# Side-chain edits in a minibinder directed at a DUF4174 protein

The target, a DUF4174 domain-containing protein from Anditalea andensis, has the sequence: MNIWVNNILFLILFMQDSQSTLEDLKWKYRVVLYFQDNAVDHLVMTDSITKQIDERKIAYYAIGDSVSSNHNLMFSPAYIQHLKTKYKMGYKGTMYVLLGLDGGVKLKKEEPLDWTLIFNSIDSMPMRKSEMSKSSGSY

The starting design, a 72-residue minibinder, has the sequence: MSPVEEVERALRRLLRGASRFKNLDEARRAIAEITERYQPEGFSREENRRVNRLADRILAAVGSNPAAAAAQ

Folding the sequences together gives this model.
Amino acid sequence: MNIWVNNILFLILFMQDSQSTLEDLKWKYRVVLYFQDNAVDHLVMTDSITKQIDERKIAYYAIGDSVSSNHNLMFSPAYIQHLKTKYKMGYKGTMYVLLGLDGGVKLKKEEPLDWTLIFNSIDSMPMRKSEMSKSSGSY
Amino acid sequence: MSPVEEVERALRRLLRGASRFKNLDEARRAIAEITERYQPEGFSREENRRVNRLADRILAAVGSNPAAAAAQ
């Protein structure tokens, strides 16, 4: 009776091929990965911060005891562990990274998340300056 | 023609003209303008991978251009 084993193996392979990754966000969103080491480092979200996140097309993932996000694309536990290995690399404290539209690391800080620093870092990029000048129409 | 095929066609035009970019940031802006114009949230994962591969090829071509590298 190998039919159930073959079906389970096929489902496992199919699920791995269809799992959501950071690749699904490239060229759509800038990404903030916030690795929280304790509960007191949770995000404080105001309407002003939310608006500034939306204006800059930021998808954020706060990764602590659980995972929260402003985006409906959620990652598997295995992929979350992969992100920790790749970006945290054994660091034990709270930290965050900013990924640009091309998926490259633009900022990495070993401290609680600072939205002002994130927004200023994005606004200093040539691509963001071009976005703002196109939308700032004088008429 | 489907939205993803329109994006791919536009990106292939950028790839053919990669030597015309002055630097990597100019290429990134051109790629972003194409992907933003089309509803990319509606693309499947496979469609996104196809688009991302073309974008990566454009950036690789621009980054290997001595004129673009010198302009950085």

The target site considered here comprises the helical residues D17, S18, E23, D24, P126, M127, S130 and K134, the strand residue K106, and the loop residues Q19, S20, K26, W27, K28, K57, L101 and D102. Every structure and binding effect described below is a computational prediction, not a measurement.

Each variant is built from, and compared with, the best design so far, called the reference. Initially this is the starting design, which cannot be placed on the target with confidence.

## E41G

This edit removes the acidic side chain of binder loop residue E41, which has no assignable target partner. The variant's predicted affinity appears about the same as that of the reference. Its placement remains uncertain, and the edit is not retained.

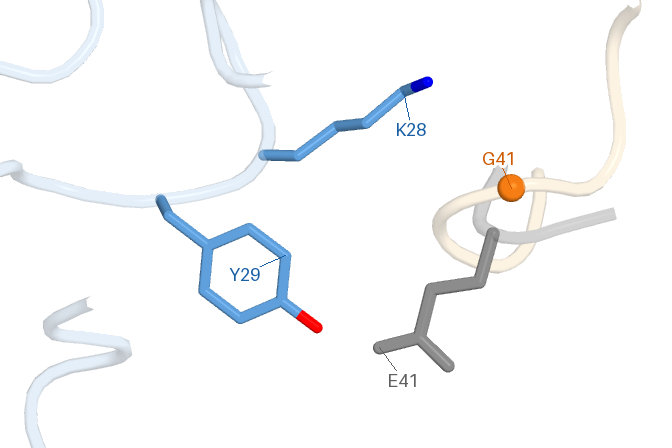
The E41G edit with target K28 and Y29; in close-ups the old side chain is gray, the new one orange and target residues blue. Dashes in these pictures mark polar contacts in a single prediction; the discussion ignores those that don't recur across predictions.

## D25N/R28N/A55E

Asparagines replace the charged D25 and R28 in binder helix 2, while A55 in helix 3 becomes glutamate; none of the original residues has defined contacts. The net prediction is poorer binding. No dependable pose emerges to explain the loss, and the edits are dropped.

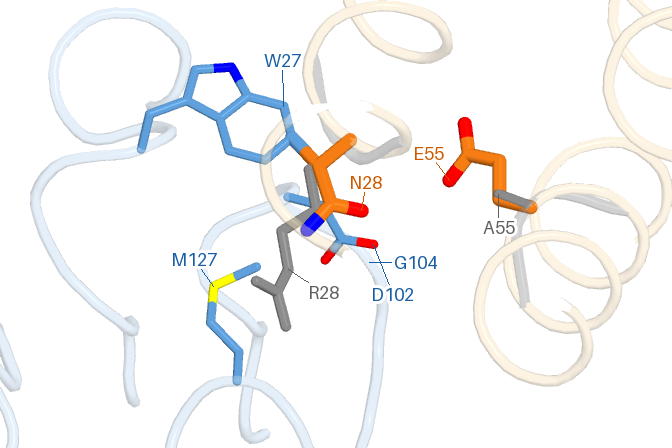
R28N and A55E, with the old binder laid onto the new pose, and target W27, D102, G104 and M127.

## D25A

Here binder D25, its partners undefined, is alone shortened to alanine. The variant's modelled grip on the target loosens. Alanine generally suits a helix better than aspartate, so helix preference is an unlikely cause, and there are no reliable contacts to suggest another.

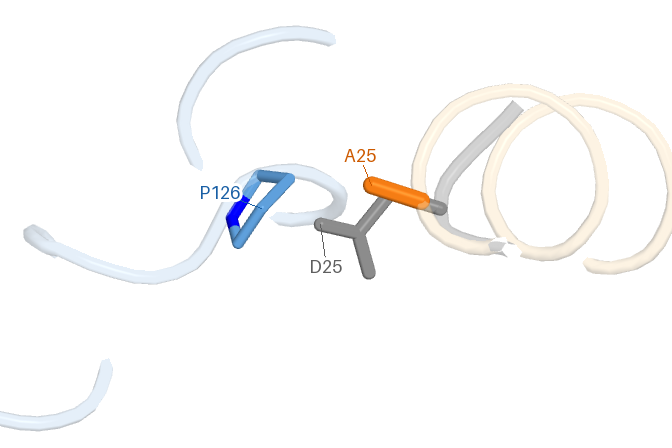
The D25A edit with target P126.

## A55L

Leucine adds nonpolar bulk at A55 of binder helix 3, whose target neighbours are unknown. The prediction is that this reduces binding. The larger side chain may be hard to accommodate, although the complex is too uncertain to demonstrate crowding.

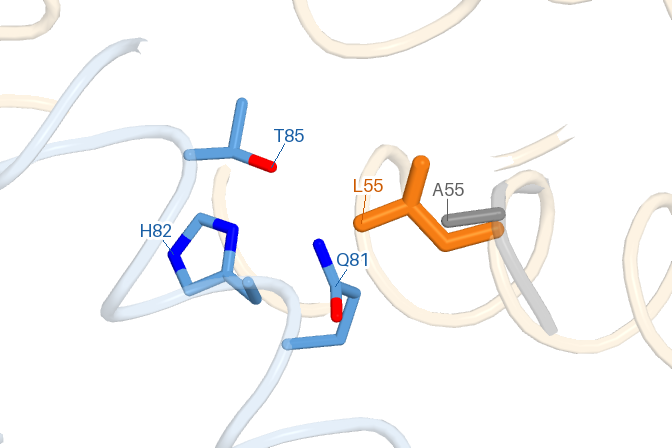
A55L, with the old binder laid onto the new pose, and target Q81, H82 and T85.

## R28L

Binder R28, with no established partner, exchanges its long cationic side chain for a branched hydrocarbon. Computed affinity appears lower than that of the reference. Arginine's charge or reach may matter, but this variant offers no trustworthy geometry to distinguish them.

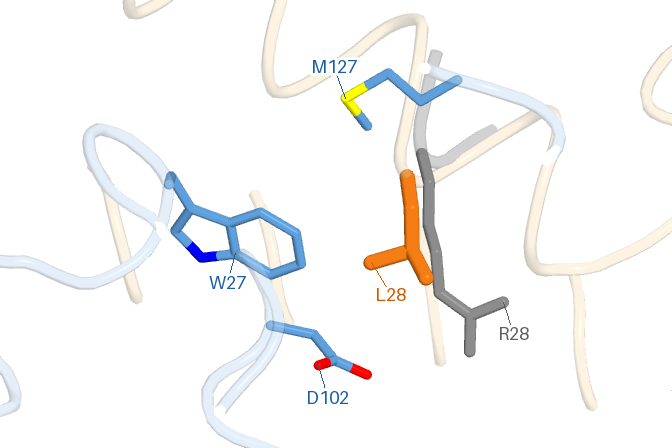
The R28L edit with target W27, D102 and M127.

## R28H/A32N/E36D

Along binder helix 2, where contacts are unresolved, R28 becomes histidine, A32 asparagine and E36 the shorter aspartate. Overall, poorer binding is predicted. The binder again lacks a settled position, and the loss cannot be assigned to any one edit.

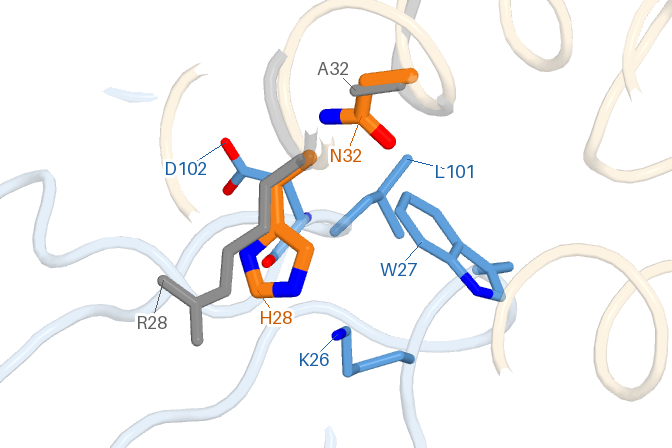
R28H and A32N, with the old binder laid onto the new pose, and target K26, W27, L101 and D102.

## N52K

In binder helix 3, the neutral amide N52, which has no known contact, gives way to a longer, positively charged lysine. The predicted hold on the target weakens. Without a credible pose, the cause remains open.

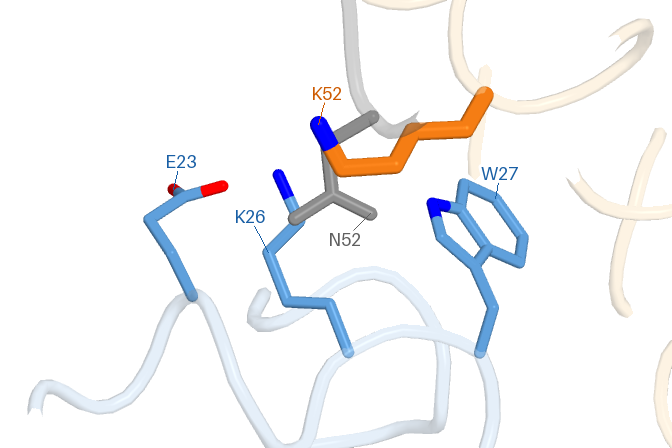
The N52K edit with target E23, K26 and W27.

## I31L/E36Q/E41A

These edits shift the branch point of binder I31 and remove the charges of E36 and E41, none of which has an identifiable partner. The calculation indicates reduced binding. Placement stays ambiguous, and the effects of shape and charge cannot be separated.

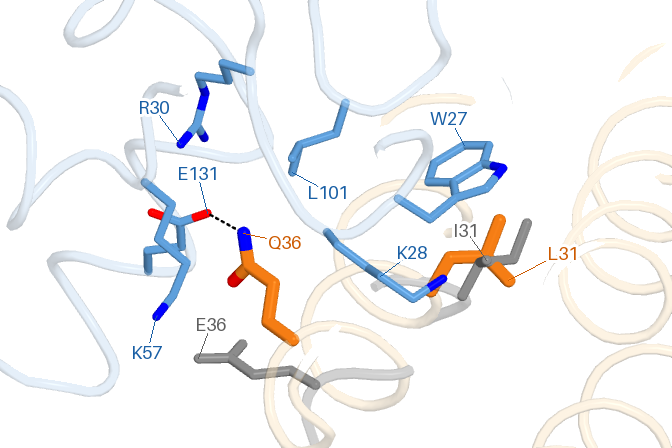
E36Q and I31L with target W27, K28, R30, K57, L101 and E131.

## D25W/E41F/R49K

Aromatic rings replace binder D25 and E41, and lysine replaces R49 in helix 3, all at positions without defined contacts. Affinity is predicted to fall below that of the reference. The added hydrophobic surface does not establish a definite binding mode.

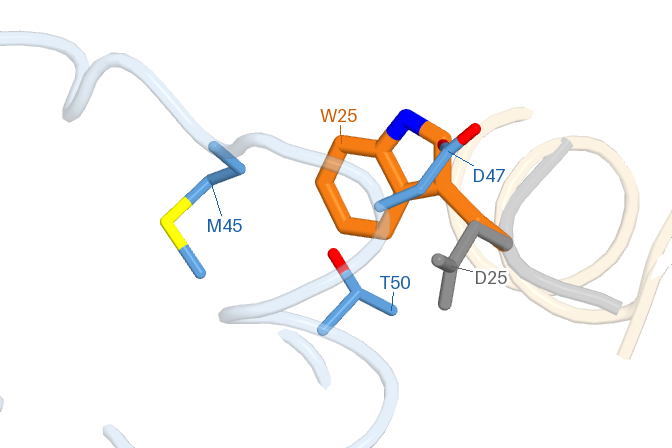
D25W, with the old binder laid onto the new pose, and target M45, D47 and T50.

## D25F/E33F/R49S

Phenylalanines replace D25 and E33 in binder helix 2, and R49 shrinks to serine; what the original residues touch is unknown. The computed result is poorer binding. No reliable interface is available to account for it.

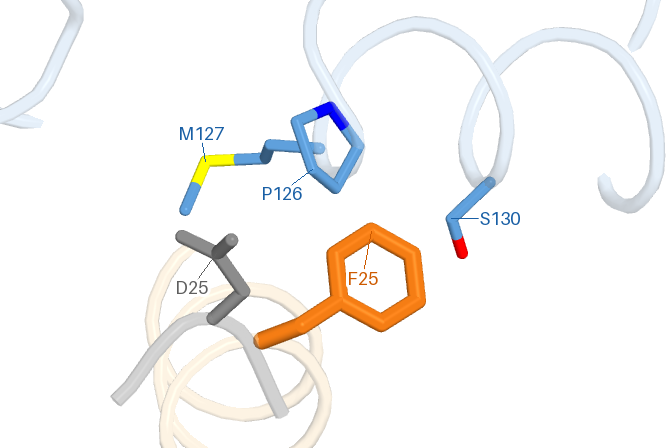
The D25F edit with target P126, M127 and S130.

## D56N

Binder D56 in helix 3, also without assigned partners, becomes its neutral amide counterpart. The variant's grip is expected to loosen. Since size hardly changes, the negative charge probably contributes, though the pose remains unresolved. The starting design is still the reference.

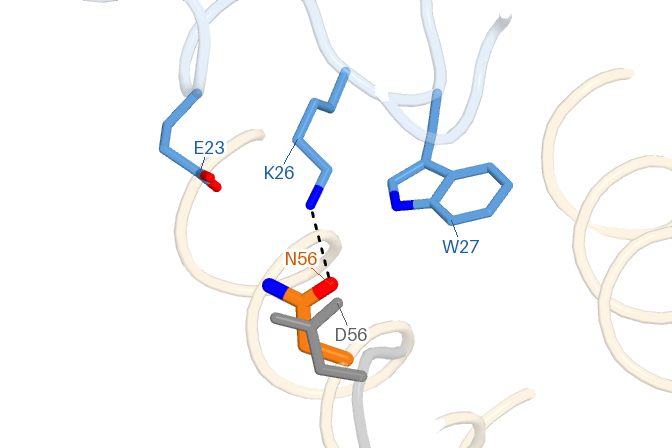
The D56N edit with target E23, K26 and W27.

## T35Y

Tyrosine replaces T35, a small, β-branched residue of binder helix 2 with no defined contact. The prediction is greatly enhanced binding. The binder now takes a definite pose, with Y35 lying against target W27. A broad aromatic ring plausibly covers the tryptophan indole as threonine cannot, giving the interface an anchor. This variant becomes the reference.

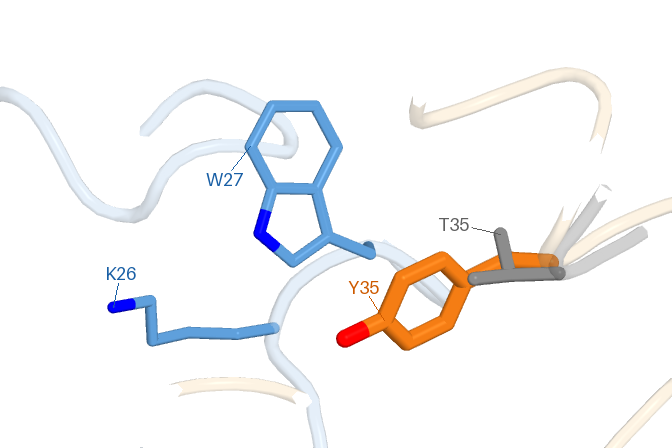
The T35Y edit with target K26 and W27.

## A32L/E41G/E46R

Leucine replaces binder A32, which rests against target W27. Glycine replaces E41, which only grazes target K28 and Y29, and arginine replaces E46 of helix 3, which makes no persistent contact. Predicted affinity appears higher than that of the reference.

L32 reaches target M127 as well as W27, R46 packs and forms a salt bridge with target D17, and G41 has no lasting partner. Elsewhere, binder R45 gains packing against target D24, and binder R49 hydrogen-bonds to the target backbone at Q16 and Q19. Binder P40 loses its packing and backbone hydrogen bond with target K28, and binder N48 its hydrogen bond to target D24.

Fuller hydrophobic packing and a complementary charge near D17 are both plausible causes, but neither is isolated here. All three edits are carried forward.

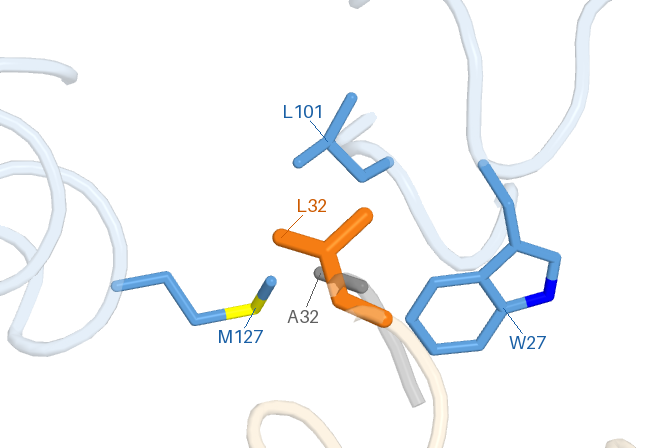
The A32L edit with target W27, L101 and M127.

## R28K/R46Y/L59M

Lysine replaces binder R28, which lies against target W27 and M127 and forms a salt bridge with D102, close to the like charge of K106. Binder R46, paired with target D17, becomes tyrosine, and L59 in helix 3, touching target W27 and D102, becomes methionine. Taken together, the edits give far poorer predicted binding.

K28 preserves the arginine's contacts, whereas Y46 touches D17 without a salt bridge and M59 retains only W27. Either loss may contribute, as may lysine's smaller charged group, and the reference is unchanged.

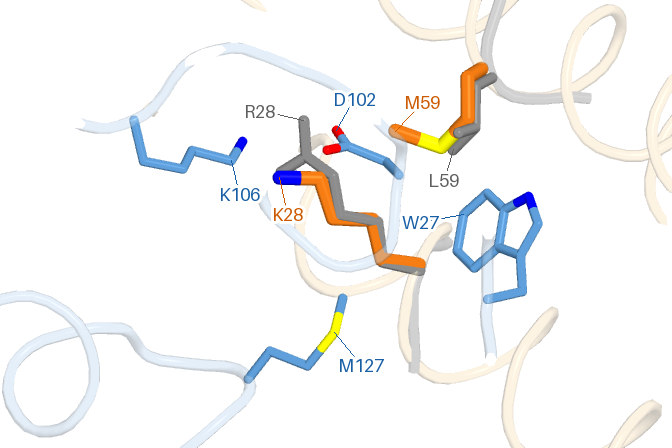
R28K and L59M with target W27, D102, K106 and M127.

## R28Q

Binder R28, with its packing against target W27 and M127 and its salt bridge to D102, is alone changed to glutamine. The modelled grip slackens. Q28 maintains the packing but offers D102 only a neutral hydrogen bond. The ion pair therefore seems worth more than any relief of repulsion from target K106, and arginine stays.

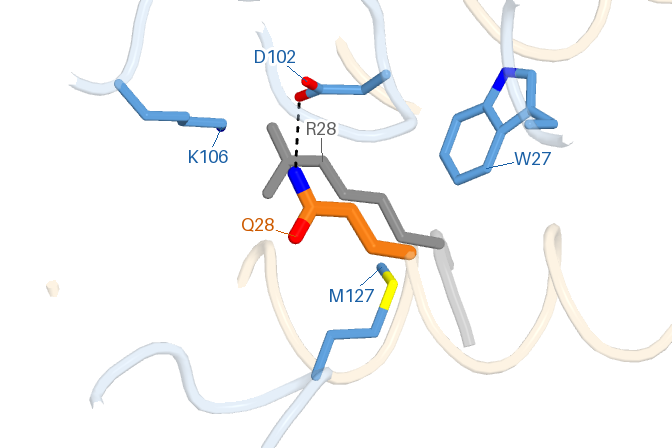
The R28Q edit with target W27, D102, K106 and M127.

## L32N

Asparagine, similar in size but polar, replaces binder L32 against target W27 and M127. This edit is predicted to reduce binding. N32 touches the same residues, while binder R46 loses its packing with target D17 and binder R49 its hydrogen bond to the target Q16 backbone. Burying an amide among nonpolar groups is probably costly, which supports a hydrophobic role for the retained leucine.

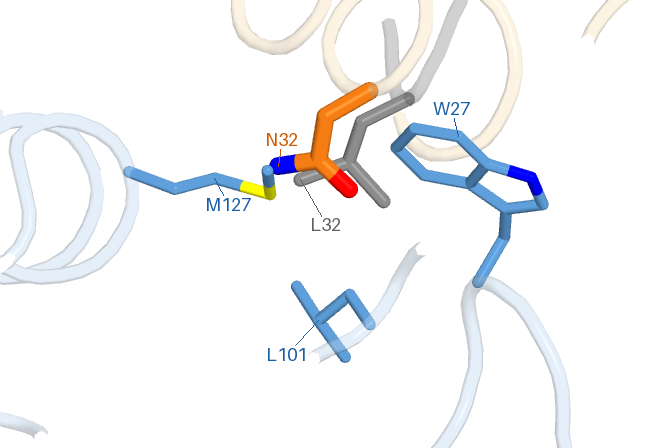
The L32N edit with target W27, L101 and M127.

## R28H

A shorter, largely neutral histidine replaces binder R28, the partner of target W27, M127 and D102. Relative to the reference, computed affinity is far lower.

H28 keeps the packing, but a hydrogen bond to D102 replaces the salt bridge. In addition, binder L32 loses contact with target M127, and binder R49 its salt bridge with target D24. The rigid ring may unsettle the wider interface, which could explain a larger penalty than that of glutamine. The edit is discarded.

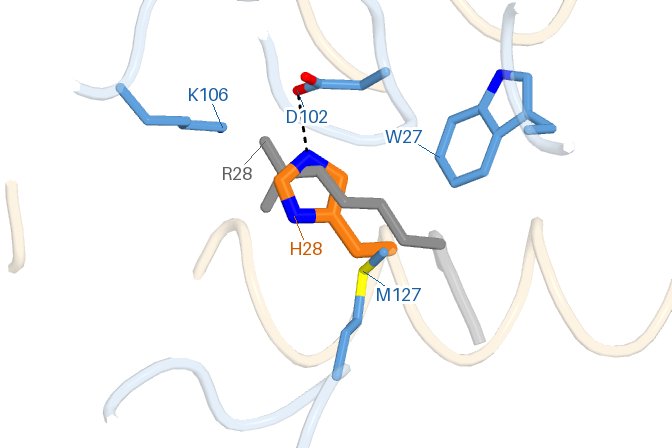
The R28H edit with target W27, D102, K106 and M127.

## R45P

Proline replaces R45 near the start of binder helix 3. On the target, this arginine hydrogen-bonds to S20 and the S18 backbone, touches Q19 and D24, and forms a salt bridge with D24. On balance, the prediction is improved binding.

P45 gives up those polar interactions and sits against target S18, Q19 and D24. Binder N48 now packs against D24 and hydrogen-bonds to target D24 and K28. Meanwhile, binder R46 loses packing with target D17, and binder R49 loses hydrogen bonds to target T21 and the Q19 backbone. Proline is well tolerated in a helix's first turn, and its compact ring may stiffen this end while letting N48 approach. The variant becomes the reference.

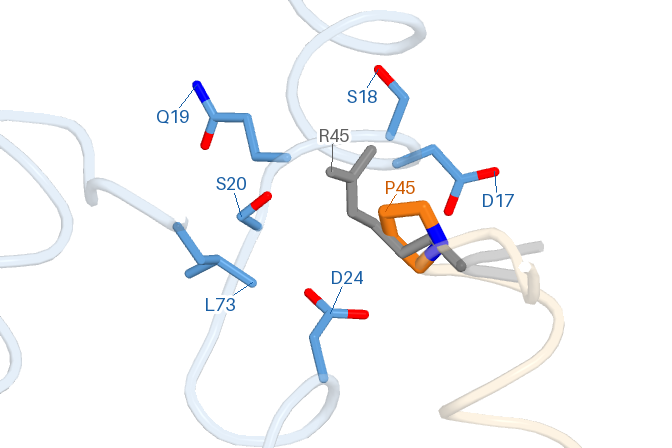
The R45P edit with target D17, S18, Q19, S20, D24 and L73.

## A55G

Glycine removes the methyl group with which binder A55 touches target W27. The predicted grip loosens. G55 makes no sustained contact, although binder R49 gains packing against target D17. Lost cover for the indole and a more flexible helix are likely causes, and alanine is kept. The earlier A55L result suggests that simply adding bulk is no advantage either.

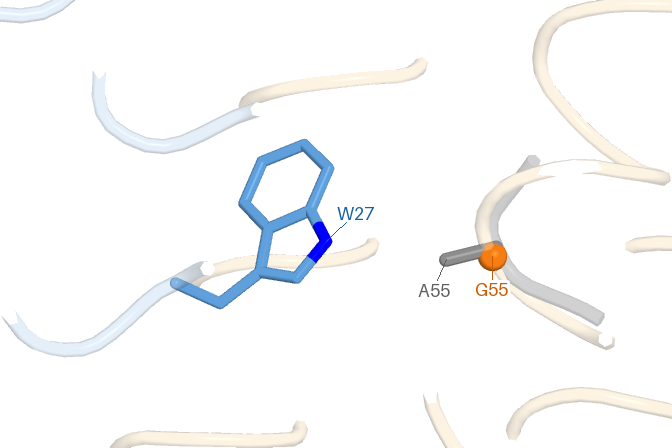
The A55G edit with target W27.

## A32L/T35Y/E41G/R45P/E46R and the preferences of the target

The best design overall carries these five edits: MSPVEEVERALRRLLRGASRFKNLDEARRAILEIYERYQPGGFSPRENRRVNRLADRILAAVGSNPAAAAAQ

It has a confidently modelled interface and is predicted to bind far better than the starting design.

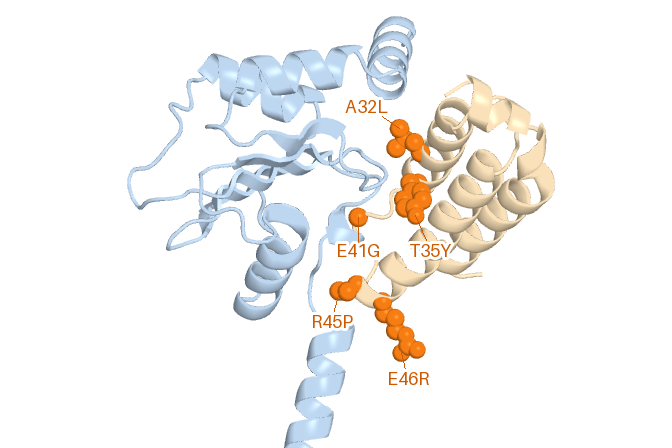
The whole final complex, with the target pale blue, the binder pale orange and side chains that differ from the start as orange spheres.

The predictions favor a binder that surrounds target W27 from helices 2 and 3. An aromatic Y35 has the clearest support, followed by a nonpolar L32, which also meets target L101 and M127, and a small A55. Binder I31 and L59 complete this cluster, though neither is tested alone. At binder position 28, arginine is preferred, apparently because it combines packing with a salt bridge to target D102.

Around this core, the predictions favor proline at binder position 45 and complementary polar groups. Binder R46 and R49 pair with target D17, binder E36 with target K57 and K134, and binder D56 with target K26. The binder amides supply hydrogen bonds, N48 to target D24 and K28 and N52 to target E23, while binder D25 rests against target P126. Several of these roles rest on the modelled structure or on combined edits only.

In the binder, the predictions argue against neutral residues at 28, a polar amide at 32, glycine or leucine at 55, lysine at 52, and removal of the aspartates at 25 and 56.